The target is the activator of the osmoprotectant transporter ProP from Enterobacterales; the sequence used here may be just one domain of it. Its binding site combines helices bearing hydrophobic side chains with a largely polar loop.

Target sequence: MTLDKNQRAMMLRESWPLLFTQEPLKPMKTGIMQDLITDAEKRKIDFPGLEIGKALKRYTRTIPYQLALASDSQRYDIHGQPDGVVTEEQRQMALTWLKNNPNYPQDAEKSDVAKKAR

The binder is a nanobody, numbered sequentially rather than by an antibody scheme, and it starts as: QVQLQESGGGLVQPGGSLRLSCAASGFTVELYKMSWVRQAPGKGLEVVSDITPLDGSTYYADSVRGRFTISRDNAKNTLYLQMNSLKPEDTAVYYCAKMNYSLDGGVSMYRGPGTQVTVSS

Backbone model:
């Protein structure tokens, strides 16, 4: 089965809402991909491991997810329960990713907030 | 549960000073572009000042440059606007605003309820 990016994101939210529908985003525990695959098989969810992997890659490569990591946040399992922590090294990697993202605003001489509000 | 709560507004004479505060919860102020925006009677929103995430670089509208100072206290998760040499044209509702990022790459503003500043003789 081949899914597009929006279908994969929707299946993540529908299949594991306690992890994927929260604001701010919940950092995922180490080993989450195998847990999702195992749970999808157990529940007979038609979400192949390859497609889960694509969905997670896209999900983690976002400003909201990297901001969650940079907040020195707790990590969470597939049920949205605490499981592990974001280490200081991982927080710094997220900060570096954010600083290199051109969509993360760093230019104080020009404000996009007023343009969006208008 | 993102919340912003402005305070410190009031009535002040021209030439006076006020310090606005914005208590934030549900997110880390240091990690977001934060702004003070204002709306004068019968006018649209004007960005008064911005502070960038992390390094804290600042922007000021020409109308307030040299008179207003944005700052933040990361330990208290609070944003400030020090307003000096106030003028009648500074009369407005002042809003604290947080830049939001969506998963699809869009941006938007979340703002608090605002605090009234009135500069009058």
């Amino acid at each position: 089965m081949t899914l597009d990016k929006n279908q994969r994101a929707m299946m993540l939210r529908e299949s594991w809402p306690l992890l994927f529908t929260q604001e701010p985003l919940k950092p995922m525990k180490t080993g989450i991909m195998q847990d999702l695959i195992t749970d999808a098989e157990k529940r007979k969810i038609d979400f192949p491991g390859l497609e889960i992997g694509k969905a997670l890659k896209r999900y983690t490569r976002t400003i909201p997810y990297q901001l969650a990591l940079a907040s020195d946040s707790q990590r969470y399992d597939i049920h949205g329960q605490p499981d592990g922590v974001v280490t200081e090294e991982q927080r710094q990697m997220a900060l570096t990713w954010l600083k290199n993202n051109p969509n993360y605003p760093q230019d104080a001489e020009k404000s996009d907030v007023a343009k969006k509000a208008r | 549960q993102v919340q912003l709560q402005e305070s410190g507004g009031g009535l002040v004479q021209p030439g006076g000073s006020l310090r606005l505060s914005c208590a934030a919860s549900g997110f880390t102020v240091e990690l977001y572009k934060m702004s003070w925006v204002r709306q004068a009677p019968g006018k649209g929103l004007e960005v008064v000042s911005d502070i960038t995430p992390l390094d804290g670089s600042t922007y000021y509208a020409d109308s307030v440059r040299g008179r207003f100072t944005i700052s933040r206290d990361n330990a208290k998760n609070t944003l400030y606007l020090q307003m000096n040499s106030l003028k009648p044209e500074d009369t407005a509702v002042y809003y604290c605003a947080k830049m939001n990022y969506s998963l699809d790459g869009g941006v938007s503003m979340y703002r608090g309820p605002g605090t009234q500043v009135t500069v009058s003789s």

Every structure here is computed, so read each effect on binding as a prediction, not a measurement.

## Design 1: Y59->M and V107->D

The binder's Y59, in CDR2, rests against target A108, and its V107, in CDR3, against target K116. After these changes, the binder is predicted to hold on far more loosely than the running best, which is still the starting design. No reliable pose emerges, so contacts cannot tell us which change is responsible.

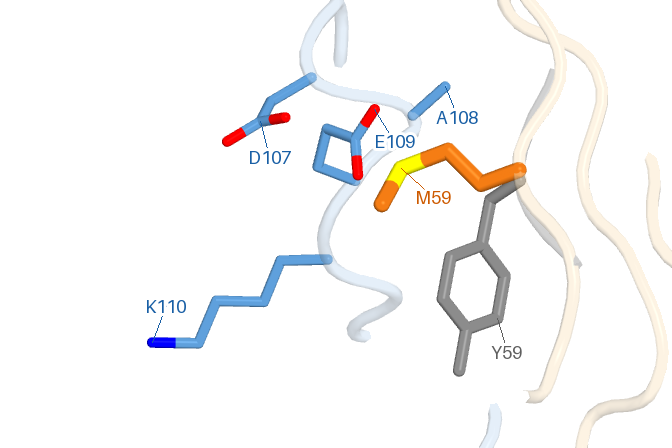
Y59->M laid onto the earlier pose near target A108, with the old side chain gray, the new one orange and target residues blue. Each close-up shows one of several predicted models, with close polar atoms joined by dashes; the text counts only contacts that most of the models share.

## Design 2: T58->W and Y101->M

T58 in CDR2 only grazes target A108, whereas Y101 in CDR3 nestles among target I63, P64, L67, Y104 and P105. Under this variant, interaction is expected to be strongly disfavoured. The binder finds no settled position. Losing such a well-surrounded ring is a plausible cause, though the bulky tryptophan may contribute.

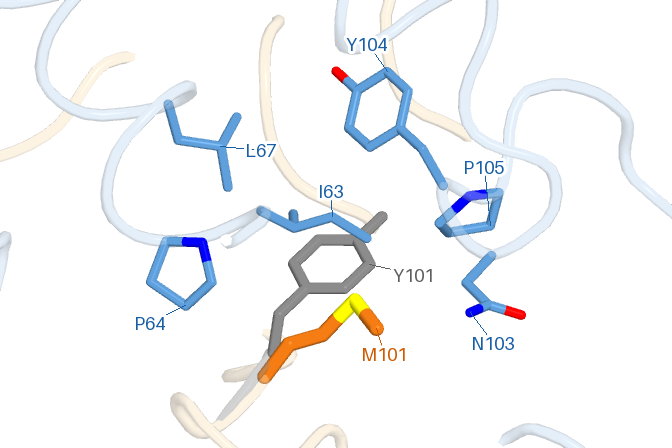
Y101->M among target I63, P64, L67, Y104 and P105.

## Design 3: Y32->E and Y101->T

Let's talk about replacing two binder tyrosines: Y32 in CDR1, which leans on target L67, and Y101, whose hydrophobic patch includes that same leucine. It hurts predicted binding badly. The pose becomes uncertain, perhaps because neither a charged glutamate nor a short threonine covers nonpolar surface as a ring does.

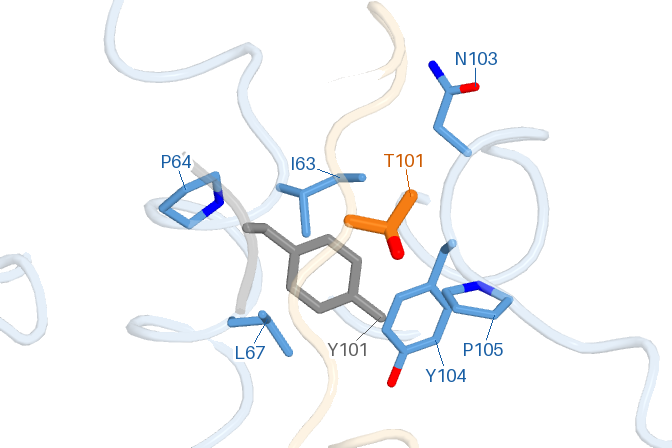
Y101->T laid onto the earlier pose near target I63, L67 and Y104.

## Design 4: P53->G and M99->Q

P53 in CDR2 sits against target Y104 and P105, and M99 in CDR3 also meets P105. Predicted affinity following these changes turns out essentially unchanged, and neither is kept. Glycine only brushes the proline's partners, while glutamine skims target P105 and V113. Close packing from these two positions seems dispensable.

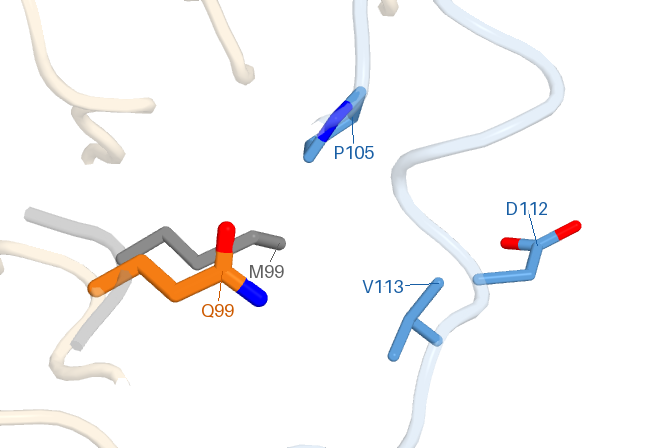
M99->Q beside target P105, D112 and V113.

## Design 5: K33->Y and S102->P

K33 in CDR1 lies against target P105 and S111, while S102 in CDR3 hardly reaches target P64. With these changes, modelled binding comes out far weaker than for the running best. There is no dependable pose to inspect. Tyrosine may crowd the target loop, or proline may distort the backbone beside binder Y101.

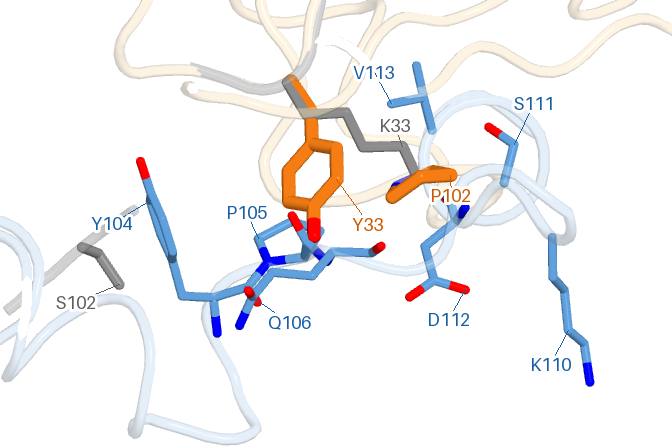
K33->Y and S102->P laid onto the earlier pose near target P105 and S111.

## Design 6: Y101->R and V107->I

Binder Y101 spans the patch from target I63 to P105, and binder V107 touches target K116. After these changes, the binder is predicted to hold on more loosely than the running best. Isoleucine preserves the K116 contact. Arginine hydrogen-bonds to the backbone of target N103 but retains only I63 of the ring's partners, suggesting that this bond cannot replace broad aromatic packing.

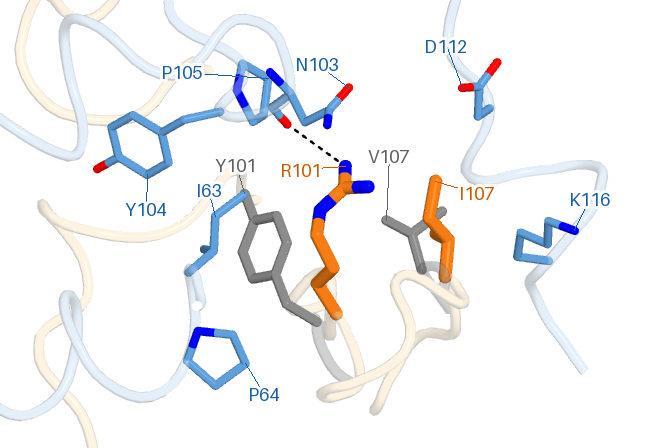
Y101->R and V107->I with target I63, N103 and K116.

## Design 7: L31->Q and A97->R

L31 in CDR1 contacts target A70 and S71, and its backbone hydrogen-bonds to target Y104. A97 in CDR3 has no lasting target contact. Under this variant, interaction is expected to be heavily disfavoured. Without a trustworthy pose, we can only infer that glutamine suits the leucine's niche poorly, or that arginine disturbs the base of CDR3.

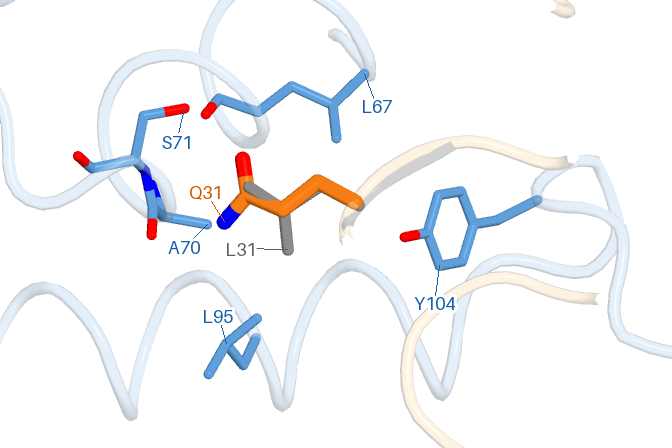
L31->Q laid onto the earlier pose near target A70, S71 and Y104.

## Design 8: K33->L and Y59->L

Let's consider leucines in place of binder K33, which meets target P105 and S111, and binder Y59, which meets target A108. They greatly harm predicted binding. No clear pose results. Each position has now featured in two large losses, hinting that lysine's long polar chain and tyrosine's ring matter, although neither is tested alone.

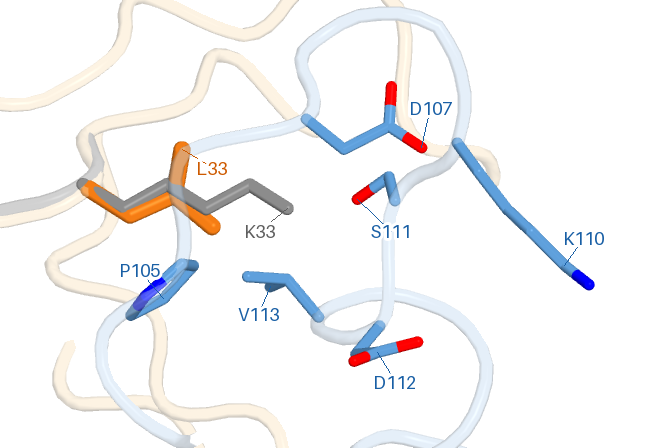
K33->L laid onto the earlier pose near target P105 and S111.

## Design 9: P53->N and M99->L

Binder P53 and M99 both touch target P105, and the proline also touches target Y104. Computed affinity following these changes turns out about the same, so the starting design remains the running best. Asparagine keeps the packing and hydrogen-bonds to target Y104 and the P105 backbone, while leucine merely grazes target V113. The new bonds may only repay the cost of shedding water.

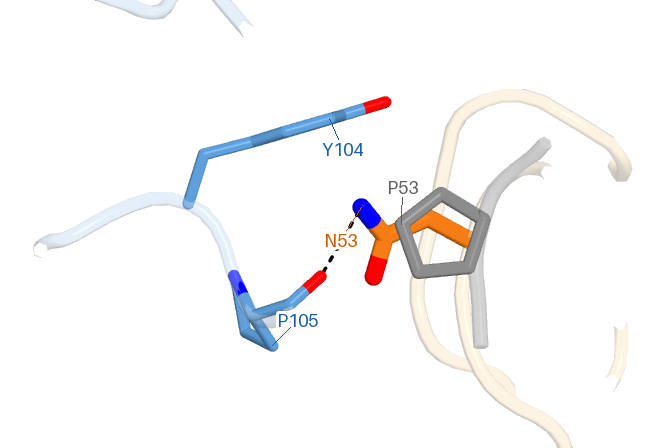
P53->N beside target Y104 and P105.

## Design 10: M99->K and V107->Q

Both old CDR3 residues are hydrophobic, with M99 against target P105 and V107 against target K116. With these changes, predicted binding comes out stronger, and this design becomes the running best.

Glutamine hydrogen-bonds to target K115 and the backbone of target N103. The new lysine sits close to the like-charged K115, and binder V47 and M109 lose their contacts with target A114 and A117, respectively. The glutamine's bonds may outweigh these costs, but the two changes cannot be separated.

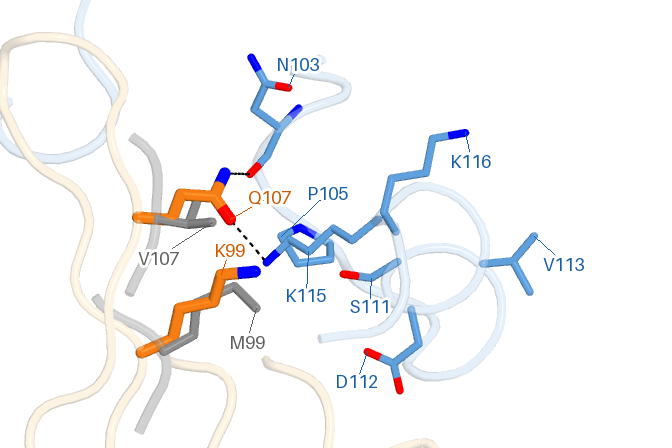
M99->K and V107->Q with target N103, P105, K115 and K116.

## Design 11: L54->N and L103->I

L54 in CDR2 lies along the target's K99, and L103 in CDR3 fits against the target's Y59, T62 and P64. After these changes, the binder is predicted to hold on far more loosely than the running best. Its placement becomes unreliable. Asparagine gives up hydrophobic surface, and isoleucine branches nearer the backbone; either could spoil the fit.

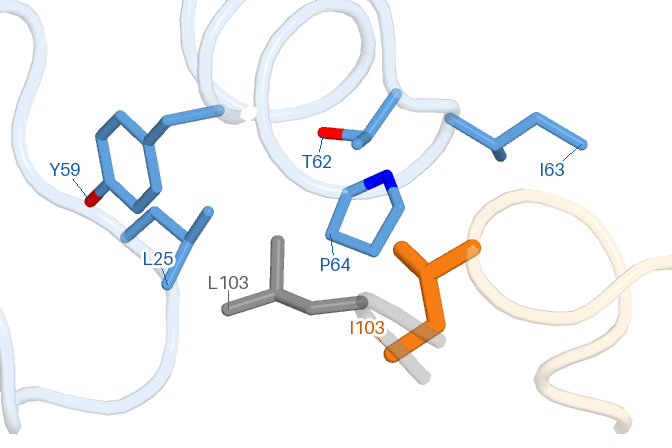
L103->I laid onto the earlier pose near target Y59, T62 and P64.

## Design 12: Y32->V and D55->Q

Binder Y32 rests on target L67, while D55 in CDR2 skims target Q106 and D107. Under this variant, interaction is expected to be largely unaffected, and the running best stays. Glutamine settles against target Q106, valine only brushes target L67 and Y104, and binder Y101 loses target P105. Small gains and losses may cancel.

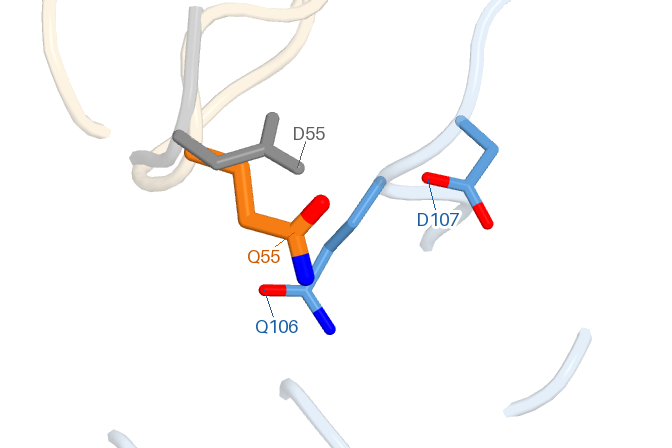
D55->Q beside target Q106 and D107.

## Design 13: D55->L and M109->Y

Let's talk about changing binder D55, with its faint contact to target Q106 and D107, alongside M109 in CDR3, now without a steady partner. It helps predicted binding, and both changes are carried forward.

Leucine lies against target Q106 and hydrogen-bonds to it through its own backbone, while tyrosine hydrogen-bonds to target D112. Nearby, binder T52 and P53 give up some packing, but the P53 backbone bonds to target Q106, and binder S57 engages target D107 and the A108 backbone. The gain could come from this resettled CDR2, the tyrosine, or both.

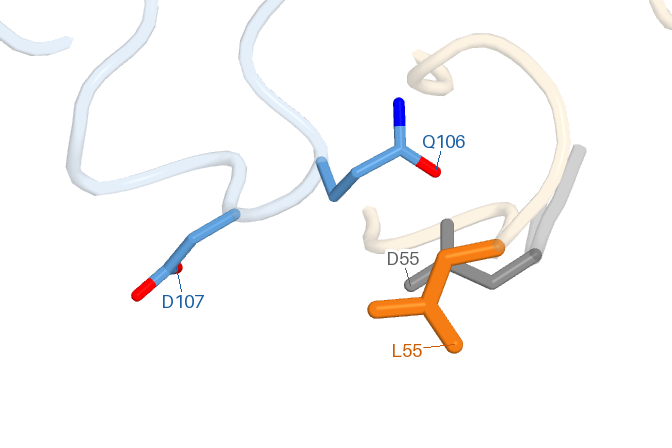
D55->L beside target Q106 and D107.

## Design 14: L55->S and G106->I

Binder L55 holds target Q106 by packing and a backbone hydrogen bond, while G106 in CDR3 makes no regular contact. Predicted affinity following these changes turns out higher, giving a new running best. Serine retains the leucine's interactions and adds hydrogen bonds to both the backbone and side chain of target Q106. Isoleucine finds no steady partner, so the small hydroxyl is the likelier cause, though an effect on CDR3 shape remains possible.

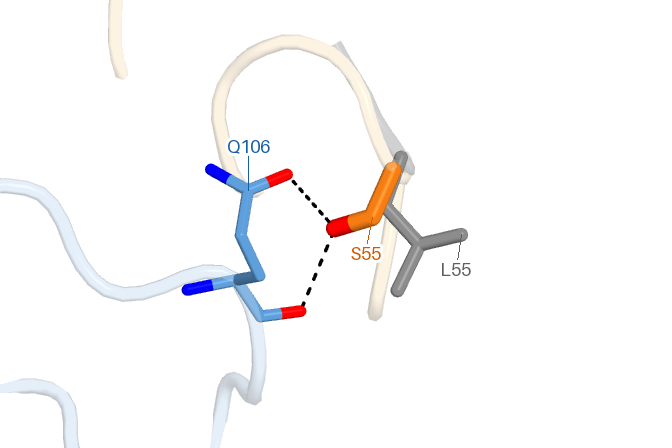
L55->S beside target Q106.

## Design 15: K99->Q and Q107->T

In the running best, binder K99 now only grazes target N103 and D112, and binder Q107 just brushes D112. With these changes, modelled binding comes out weaker, so neither is kept. The new glutamine has no stable contact, and threonine scarcely reaches target K116. Binder Y59 loses target V113 while binder Y101 regains target P64. The faint direct contacts do not explain the drop, which may be indirect.

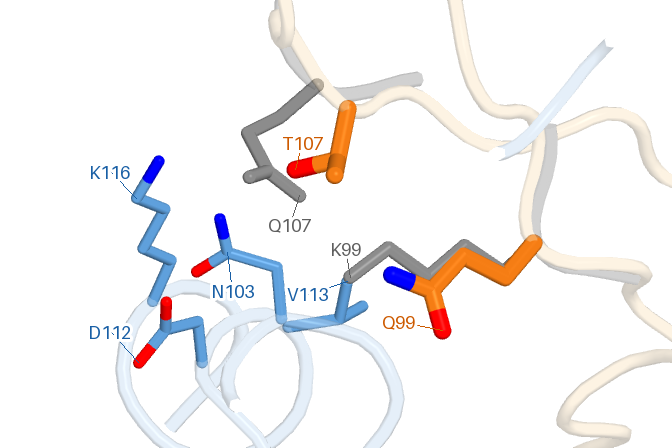
K99->Q and Q107->T with target N103, D112, V113 and K116.

## Design 16: L54->H and T58->R

Binder L54 is tucked among the target's L95, K99 and Y104, while binder T58 lightly touches target A108. After these changes, the binder is predicted to hold on far more loosely than the running best. Histidine contacts and hydrogen-bonds to target Y104 but leaves the other two partners, and arginine still only skims A108. The pose shifts, and binder P53 and S55 lose hydrogen bonds to target Q106. As in design 11, a polar replacement for L54 may remove a hydrophobic anchor.

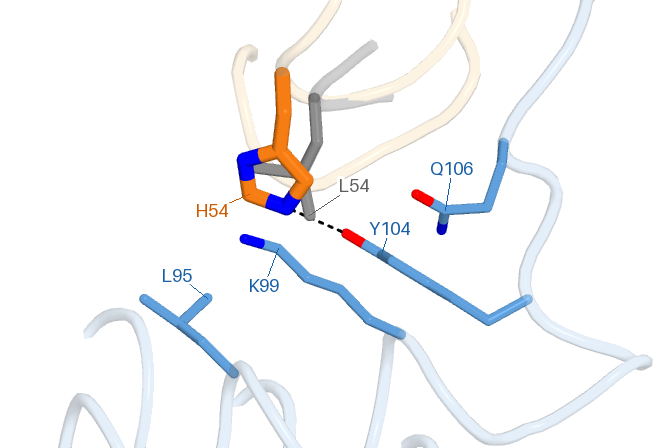
L54->H among target L95, K99, Y104 and Q106.

## What this target wants

Design 14 is the overall best, predicted to bind far better than the start. It carries D55->S, M99->K, G106->I, V107->Q and M109->Y.

Final sequence: QVQLQESGGGLVQPGGSLRLSCAASGFTVELYKMSWVRQAPGKGLEVVSDITPLSGSTYYADSVRGRFTISRDNAKNTLYLQMNSLKPEDTAVYYCAKKNYSLDGIQSYYRGPGTQVTVSS

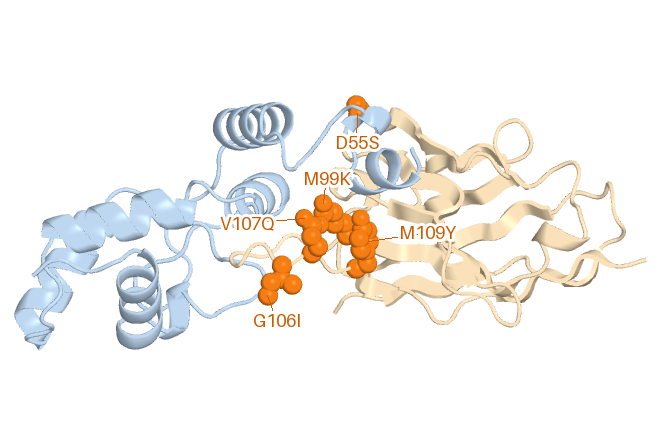
The final complex, with the target pale blue, the binder pale orange and side chains that differ from the start as orange spheres.

Because the changes come in pairs, preferences at single positions are inferences. The predictions favour hydrophobic binder residues against the target's helices: an aromatic Y101 on I63, L67 and nearby Y104, L31 on L67 and A70, L54 on L95 and K99, and L103 by T62 and P64.

Along the target's polar loop and just beyond, they favour hydrogen-bonding partners: a small S55 supported by T52 and the P53 backbone at target Q106, S57 at target A108, K33 at target S111, and Y109 at target D112. They also favour keeping binder Y59 and the pairing of binder K99 with Q107, while the side chains at 32 and 53 appear more forgiving.

On these predictions, avoid replacing the ring at binder position 101, making 31 or 54 polar, or swapping K33 for a bulky hydrophobic residue. Added hydrogen bonds seem to pay only while the hydrophobic anchors stay in place.